Designing an antibody against a bacterial S24/S26 peptidase

A surface that mixes oily and charged side chains poses a chemical problem: a binder must bury the first without leaving the second stripped of water and unpaired. The site on this bacterial peptidase of the S24/S26 group was such a surface, with aromatic and aliphatic residues on its strands and charged residues in the neighboring loops.

Target sequence: MATVTFDPDCSMDLNLELIKRPASTFFMRAAGTSMTGAGIYPEDILIVDRSLEATDRKVIIAIVNGELTVKRLRLKDGRAFLVAENEGYPPIEITGHMEFAVWGVVTYVVHSV

Starting antibody Fv: VH: QVQLVQSGAEVKKPGSSVKVSCKASGGTISFALISWVRQAPGQGLEWMGWILAVAGKTNYAQKFQGRVIITADESSNTAYMELNSLKSEDTAVYYCAKEQPIPSITPRGGSIYTFGIWGQGTMVTVSS VL: DIVLTQTPLSLPVSLGDQASISCRSSQSLLRSNGNNYLHWYLQKPGQSPKLLIYKASNRFSGVPDRFSGSGSGTDFTLKISRVEAEDLGVYFCSQIGYGLYMTFGAGTKLELK

Here is the predicted structure of the unmutated complex.
Amino acid sequence: MATVTFDPDCSMDLNLELIKRPASTFFMRAAGTSMTGAGIYPEDILIVDRSLEATDRKVIIAIVNGELTVKRLRLKDGRAFLVAENEGYPPIEITGHMEFAVWGVVTYVVHSV
Amino acid sequence: QVQLVQSGAEVKKPGSSVKVSCKASGGTISFALISWVRQAPGQGLEWMGWILAVAGKTNYAQKFQGRVIITADESSNTAYMELNSLKSEDTAVYYCAKEQPIPSITPRGGSIYTFGIWGQGTMVTVSS
Amino acid sequence: DIVLTQTPLSLPVSLGDQASISCRSSQSLLRSNGNNYLHWYLQKPGQSPKLLIYKASNRFSGVPDRFSGSGSGTDFTLKISRVEAEDLGVYFCSQIGYGLYMTFGAGTKLELK
Repeated sequence: MATVTFDPDCSMDLNLELIKRPASTFFMRAAGTSMTGAGIYPEDILIVDRSLEATDRKVIIAIVNGELTVKRLRLKDGRAFLVAENEGYPPIEITGHMEFAVWGVVTYVVHSV
Repeated sequence: QVQLVQSGAEVKKPGSSVKVSCKASGGTISFALISWVRQAPGQGLEWMGWILAVAGKTNYAQKFQGRVIITADESSNTAYMELNSLKSEDTAVYYCAKEQPIPSITPRGGSIYTFGIWGQGTMVTVSS
Repeated sequence: DIVLTQTPLSLPVSLGDQASISCRSSQSLLRSNGNNYLHWYLQKPGQSPKLLIYKASNRFSGVPDRFSGSGSGTDFTLKISRVEAEDLGVYFCSQIGYGLYMTFGAGTKLELK
């Protein structure tokens, strides 16, 4: 049985709680299913902050060969990988032959139930 | 290679408006900040604002709020800067610049907001 | 707003001299990740600005190693170990804040005596 409680310390203003830097914050809609293991589903709203540096294990918006994608960044032994959070999607290693850039860091997912 | 080509020089009267174009080739402007920066004769660089075309989002320097309008047309891969109510002190070279991530395979690259690609500049002269 | 103050405003040199240009910020440019978000540009006569140094000390691609940047927090220095004719022009320091606002120093003109 699921248990719920009230949180009286939670802010009533989601903009103040979720959007720390409005000028660098952007909203995108997720498409596809490659990130469902991270709780990101098609049509979810992604809150993206372009002022943040991406670090290991962050969910990021990346530009790869001219297209935007959402993936988890993995950094290991001087190498970078874009990892889907769904079985059957192999990791993509970032190499010097690719057009790659971190566009922004995903800070929140807004999922409608 | 990405290149930015700007429209030609203009001579304007006080009180009029100017609209400068900045056409990109060799890459899309859609996902990158395009900034406008001006330089009065013999003076330094002054940031005016930027646009992110895909989001239709702009950010203007306070000095230019209400006088500057920055737009973009993704289908023509072109950004525009319009400056209204021109005064003689608006005489300057106007540059567009595109943000570029530092070209690196560094795994901790992060977001780096540097403007490595600049247009050739557009001289706008405001005189009666 | 962050103010960048460059000194000197004019720096006469002979070819082969060392040159040193200072940039002081009204606020610290050191972020919690340990990086200083100060950048250096060179504008040669009749040309648009070109990026030389990013994040205080990193040379941009194609920039000769006679250029070096140093400093942290509020005080930054660009050094040229042996000035060549192609190095003449105006040097600007620049920063981009959290709101993605650009600020430039007033410039330092490197010119022949």

Every structure and every statement about binding here came from computation, with no experimental measurement behind it. Residues are numbered sequentially along each chain, without an antibody numbering scheme. Each variant was compared with the parent sequence, meaning the best design up to that point.

In the starting model, heavy W50, L52 and K57 gathered around target F26, while heavy F31 lay against target L68. Heavy E99 formed a salt bridge with target R50, and light N33, Y37 and K55 surrounded target E53.

Heavy P103L was expected to leave affinity essentially unchanged. The proline in CDR-H3 had made no stable contact, whereas leucine reached target F100, and heavy A55 settled against target F26. Why these added contacts brought no gain was unclear, and the starting design remained the parent.

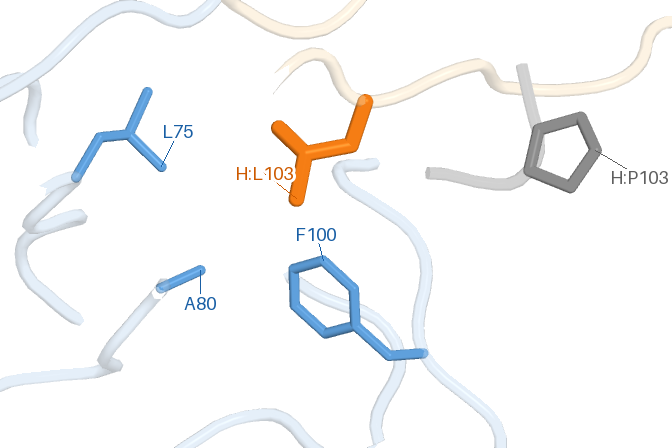
Heavy P103L is shown near target L75, A80 and F100, with the old side chain in gray, the new one in orange and target residues in blue. Only one of the repeated predictions is pictured each time, with dashes for its possible hydrogen bonds; a bond that most other predictions lack is treated as absent in the text.

Heavy L52F was expected to reduce affinity sharply. Leucine in CDR-H2 had rested against both target F26 and W103, and with phenylalanine no reliable complex could be modelled. Aromatic rings often pair well, but this space probably could not accommodate a larger, rigid side chain.

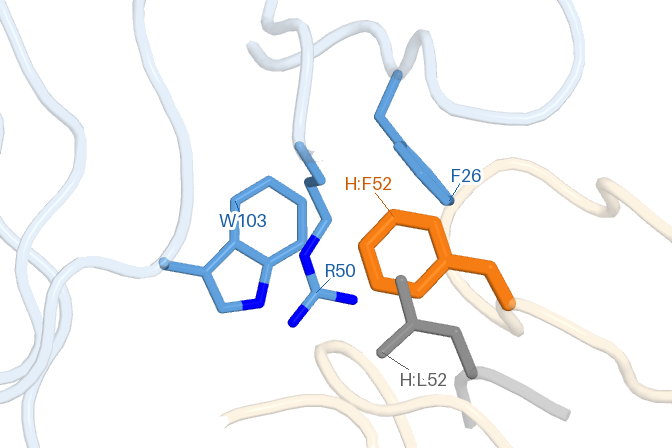
Heavy L52F is shown with target F26, R50 and W103.

For heavy L33Y + A55H + E99D, a large reduction in affinity was expected, and the binding mode became uncertain. Heavy L33 and A55 had only grazed target R50 and F26, respectively, while heavy E99 had supplied the salt bridge. Shorter aspartate may have fallen short of the arginine, or the new rings may have crowded the interface.

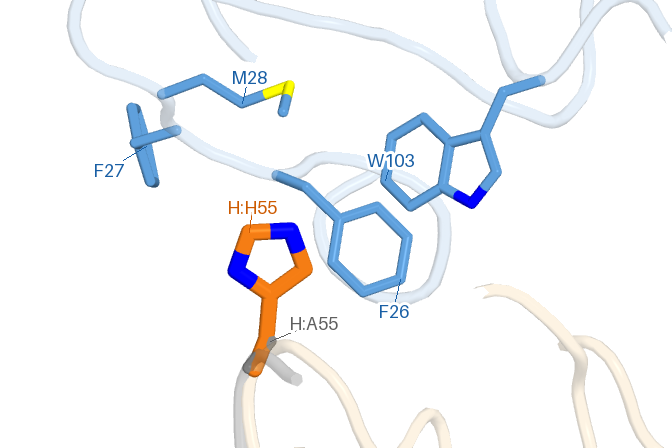
Heavy A55H is overlaid on the parent pose near target F26, F27, M28 and W103.

Heavy F31D + K57Y + S111T + light K55N was expected to reduce affinity greatly, with no credible placement on the target. Aspartate removed the ring that had covered target L68. Heavy K57 had hydrogen-bonded to the backbone of target P22 and T25, light K55 had paired with target E53, and heavy S111 had made only glancing contacts. No single substitution could be blamed.

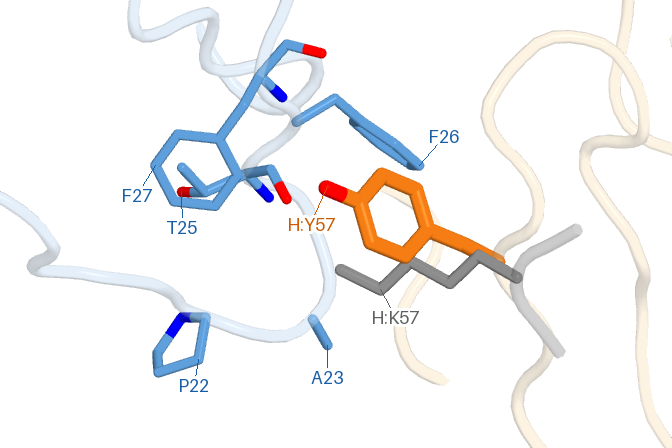
Heavy K57Y is overlaid on the parent pose beside target P22, A23, T25, F26 and F27.

A steep reduction in affinity was expected from heavy E99L + P107D + Y113L + light L100W, which yielded no trustworthy structure. The leucine side chains could reproduce neither the salt bridge nor the hydrogen bonds from heavy Y113 to the backbone of target R50 and S51. Aspartate also put charge where proline had touched target L75, and tryptophan added bulk beside target S24.

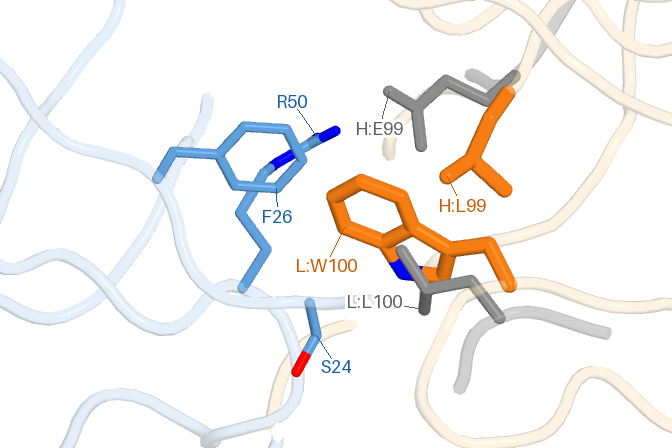
Light L100W and heavy E99L are overlaid on the parent pose with target S24, F26 and R50.

Heavy E99I alone was expected to reduce affinity severely, and the model no longer settled on a binding mode. Isoleucine offered target R50 no countercharge. Together with the aspartate and leucine variants, this suggested that the position needed both the charge and the reach of glutamate.

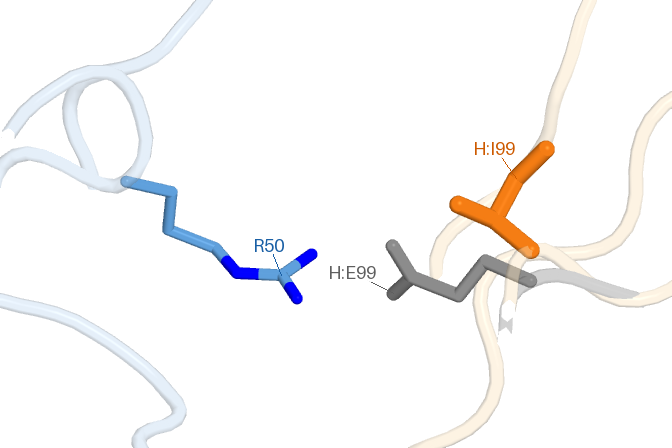
Heavy E99I is overlaid on the parent pose next to target R50.

With heavy L52H + I105P + light R31A, affinity was expected to be much reduced, and the complex was poorly defined. Heavy I105 had merely brushed target G78 and G96, as light R31 had target S51. Another ring between target F26 and W103 was a plausible cause, although proline could also have reshaped CDR-H3.

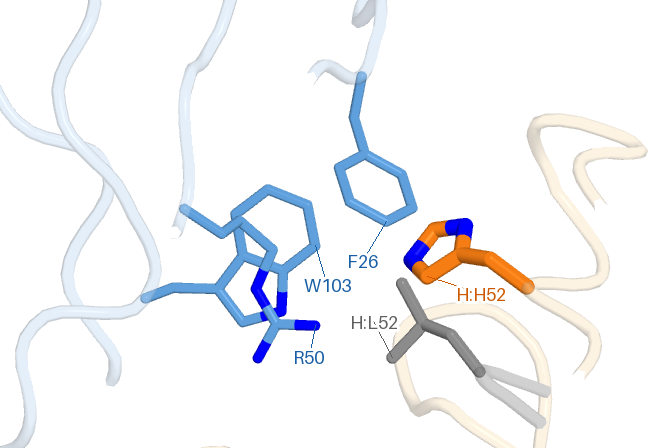
Heavy L52H is shown among target F26, R50 and W103.

Heavy L52R + G110R + S111Y was expected to reduce affinity drastically. Arginine replaced the leucine at the aromatic patch, and two small CDR-H3 residues that had skimmed target E53 and V102 became large ones. Crowding was a reasonable inference, but there was no dependable structure in which to locate it.

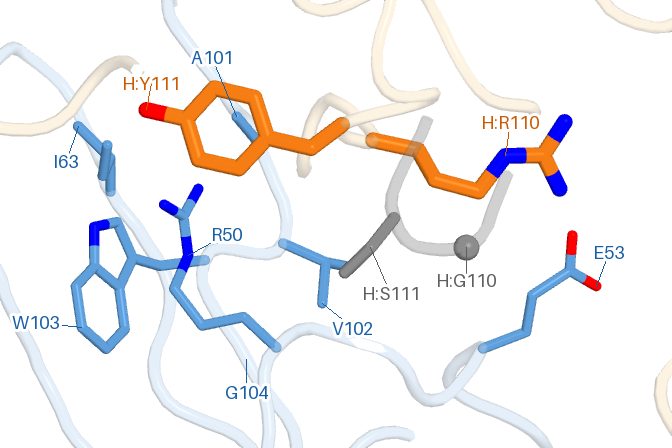
Heavy S111Y and G110R are overlaid on the parent pose near target R50, E53, V102 and W103.

Little change in affinity was expected for heavy L52E + R108M + light Y37N, so the parent was kept. Glutamate retained contact with target F26 but not W103, hinting that size mattered more than hydrophobicity at heavy position 52. Methionine, like the arginine before it, scarcely reached target L75. Target E53 lost its bonds to light Y37 and K55 but gained a salt bridge with light R31, which may have compensated.

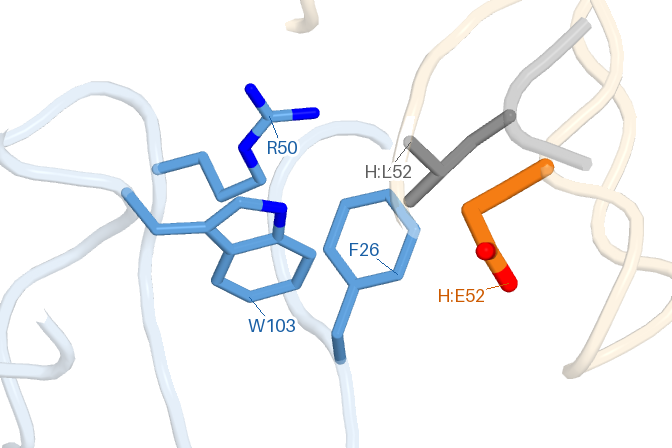
Heavy L52E is shown beside target F26, R50 and W103.

Heavy G110I + S111I + Y113L was expected to reduce affinity. Heavy I110 gained contact with target F100 and V102, but heavy I111 pressed against the charged target E53, and heavy L113 lost the tyrosine's hydrogen bonds. The extra nonpolar contact apparently did not repay the polar cost.

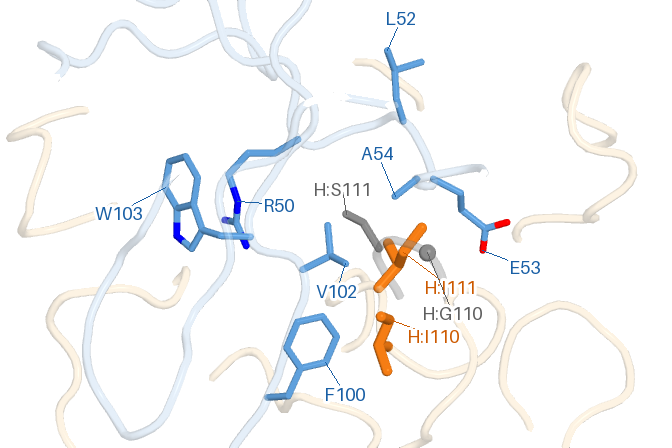
Heavy S111I and G110I are shown with target R50, E53, F100, V102 and W103.

Heavy F31Y was expected to enhance affinity, and this variant became the parent sequence. In CDR-H1, tyrosine preserved both the contact with target L68 and the backbone hydrogen bond to target W103. Since the contacts were the same, they did not explain the benefit of the hydroxyl.

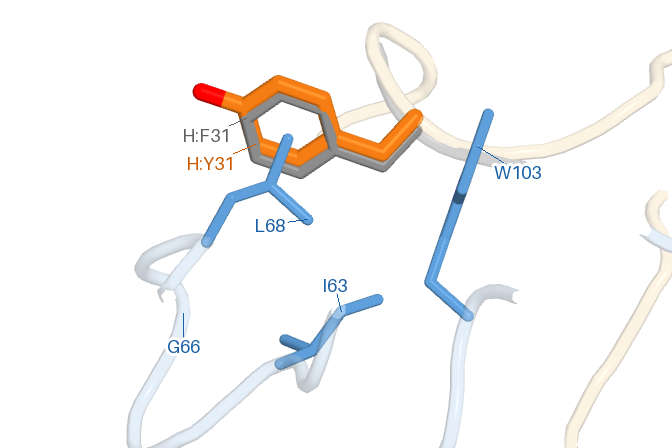
Heavy F31Y is shown near target I63, G66, L68 and W103.

For heavy W50L + I112R + Y113D + light Y37R, the expectation was a major reduction in affinity, with no convincing complex. Three aromatic residues disappeared: heavy W50 from target F26, light Y37 from target E53, and heavy Y113, which in the new parent lay on target V102 and hydrogen-bonded to its backbone. Heavy I112 had hardly touched the target. Lost packing and three new charges could each have contributed.

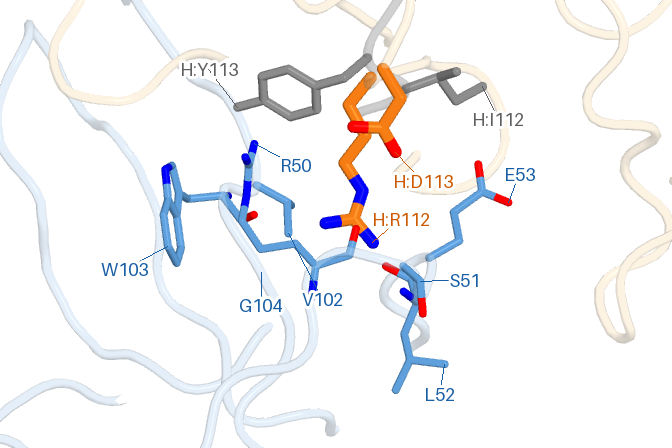
Heavy I112R and Y113D are overlaid on the parent pose near target R50, S51, E53 and V102.

Enhanced affinity was expected from heavy S30R + G110V + Y113S + light N33G, and all four substitutions were carried forward. Where glycine had made little contact, heavy V110 lay against target L73 and V102 and formed a backbone-to-backbone hydrogen bond with target A54. Light G33 bonded to target E53 through its backbone, and light R31 and Y37 closed against that glutamate. Heavy R30 and S113 had no lasting contacts, heavy S111 lost some, and the light K55 salt bridge vanished. The credit could not be divided, but heavy Y113 was evidently dispensable in this setting.

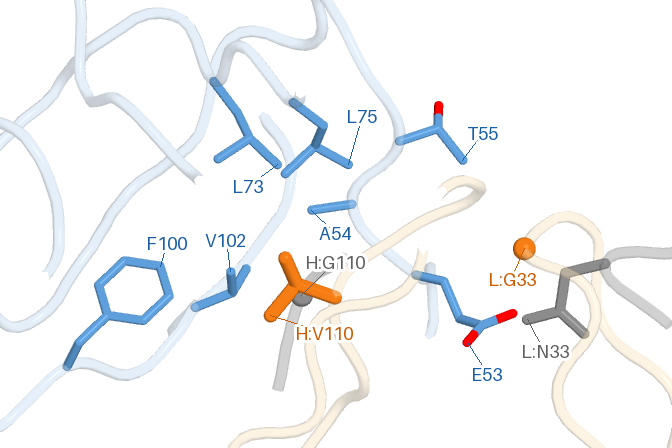
Heavy G110V and light N33G are shown with target E53, A54, L73 and V102.

Heavy P103L + G109T + T114I was expected to enhance affinity and became the parent. Leucine now met target I94 and F100, threonine rested on target E53 where glycine had only skirted the loop, and heavy position 114 remained out of steady contact. Heavy Y31 gained target I63, while heavy V110 lost target V102. Because heavy P103L had been neutral alone, any benefit from it probably depended on the other substitutions, new or inherited.

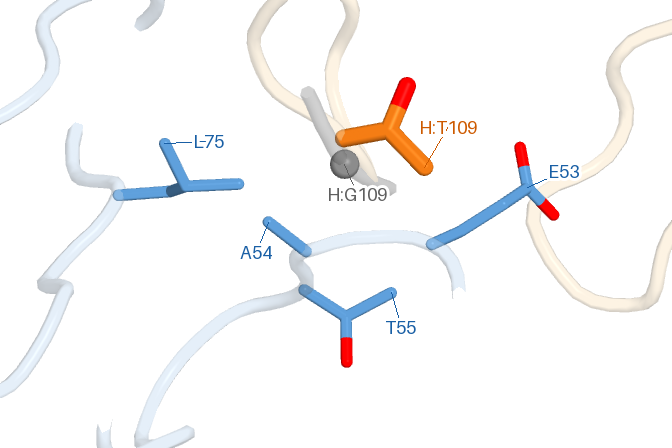
Heavy G109T is shown beside target E53, A54, T55 and L75.

Heavy L33E + W50Q + L103M was expected to reduce affinity and was not kept. Glutamate formed a new salt bridge with target R50, and methionine added target T95 to the leucine's contacts. Glutamine, however, lost the tryptophan's hold on target F26, and light Y98 and L100 shed contacts. These losses seemingly outweighed the new ion pair.

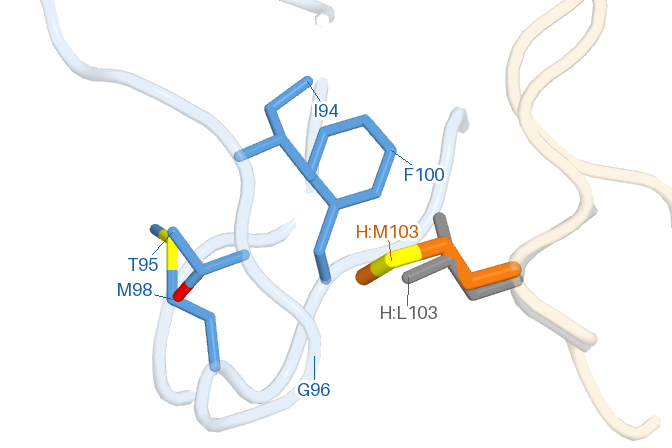
Heavy L103M is shown with target I94, T95, G96, M98 and F100.

The best design therefore carried heavy S30R + F31Y + P103L + G109T + G110V + Y113S + T114I + light N33G. It was expected to have much higher affinity than the start, and its interface was modelled with confidence.

Final sequence: VH: QVQLVQSGAEVKKPGSSVKVSCKASGGTIRYALISWVRQAPGQGLEWMGWILAVAGKTNYAQKFQGRVIITADESSNTAYMELNSLKSEDTAVYYCAKEQPILSITPRTVSISIFGIWGQGTMVTVSS VL: DIVLTQTPLSLPVSLGDQASISCRSSQSLLRSGGNNYLHWYLQKPGQSPKLLIYKASNRFSGVPDRFSGSGSGTDFTLKISRVEAEDLGVYFCSQIGYGLYMTFGAGTKLELK

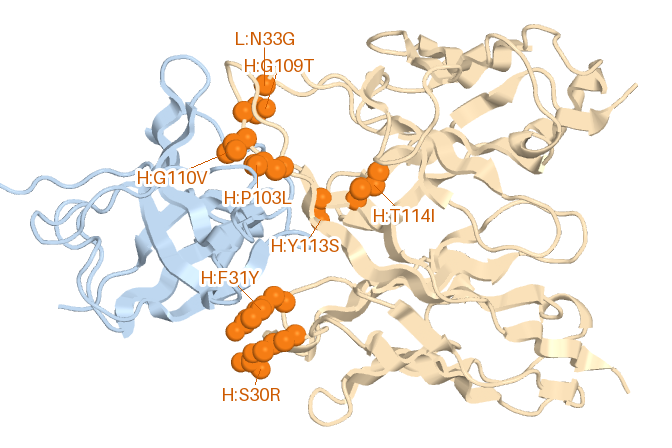
The final complex is shown with the target in pale blue, the binder in pale orange and the substituted side chains as orange spheres.

For this target, the predictions favored covering target F26 and W103 with tryptophan at heavy 50, a side chain of leucine's size at heavy 52 and lysine at heavy 57. They favored tyrosine at heavy 31 against target I63 and L68, and glutamate at heavy 99 opposite target R50. With less certainty, they favored modest aliphatic residues at heavy 103 and 110 for target I94, F100 and L73, and hydrogen-bond donors from light CDR-L1 around target E53. They weighed against rings at heavy 52, loss of the heavy E99 salt bridge, and combinations that added bulk at heavy 111 or stripped aromatic cover from target F26.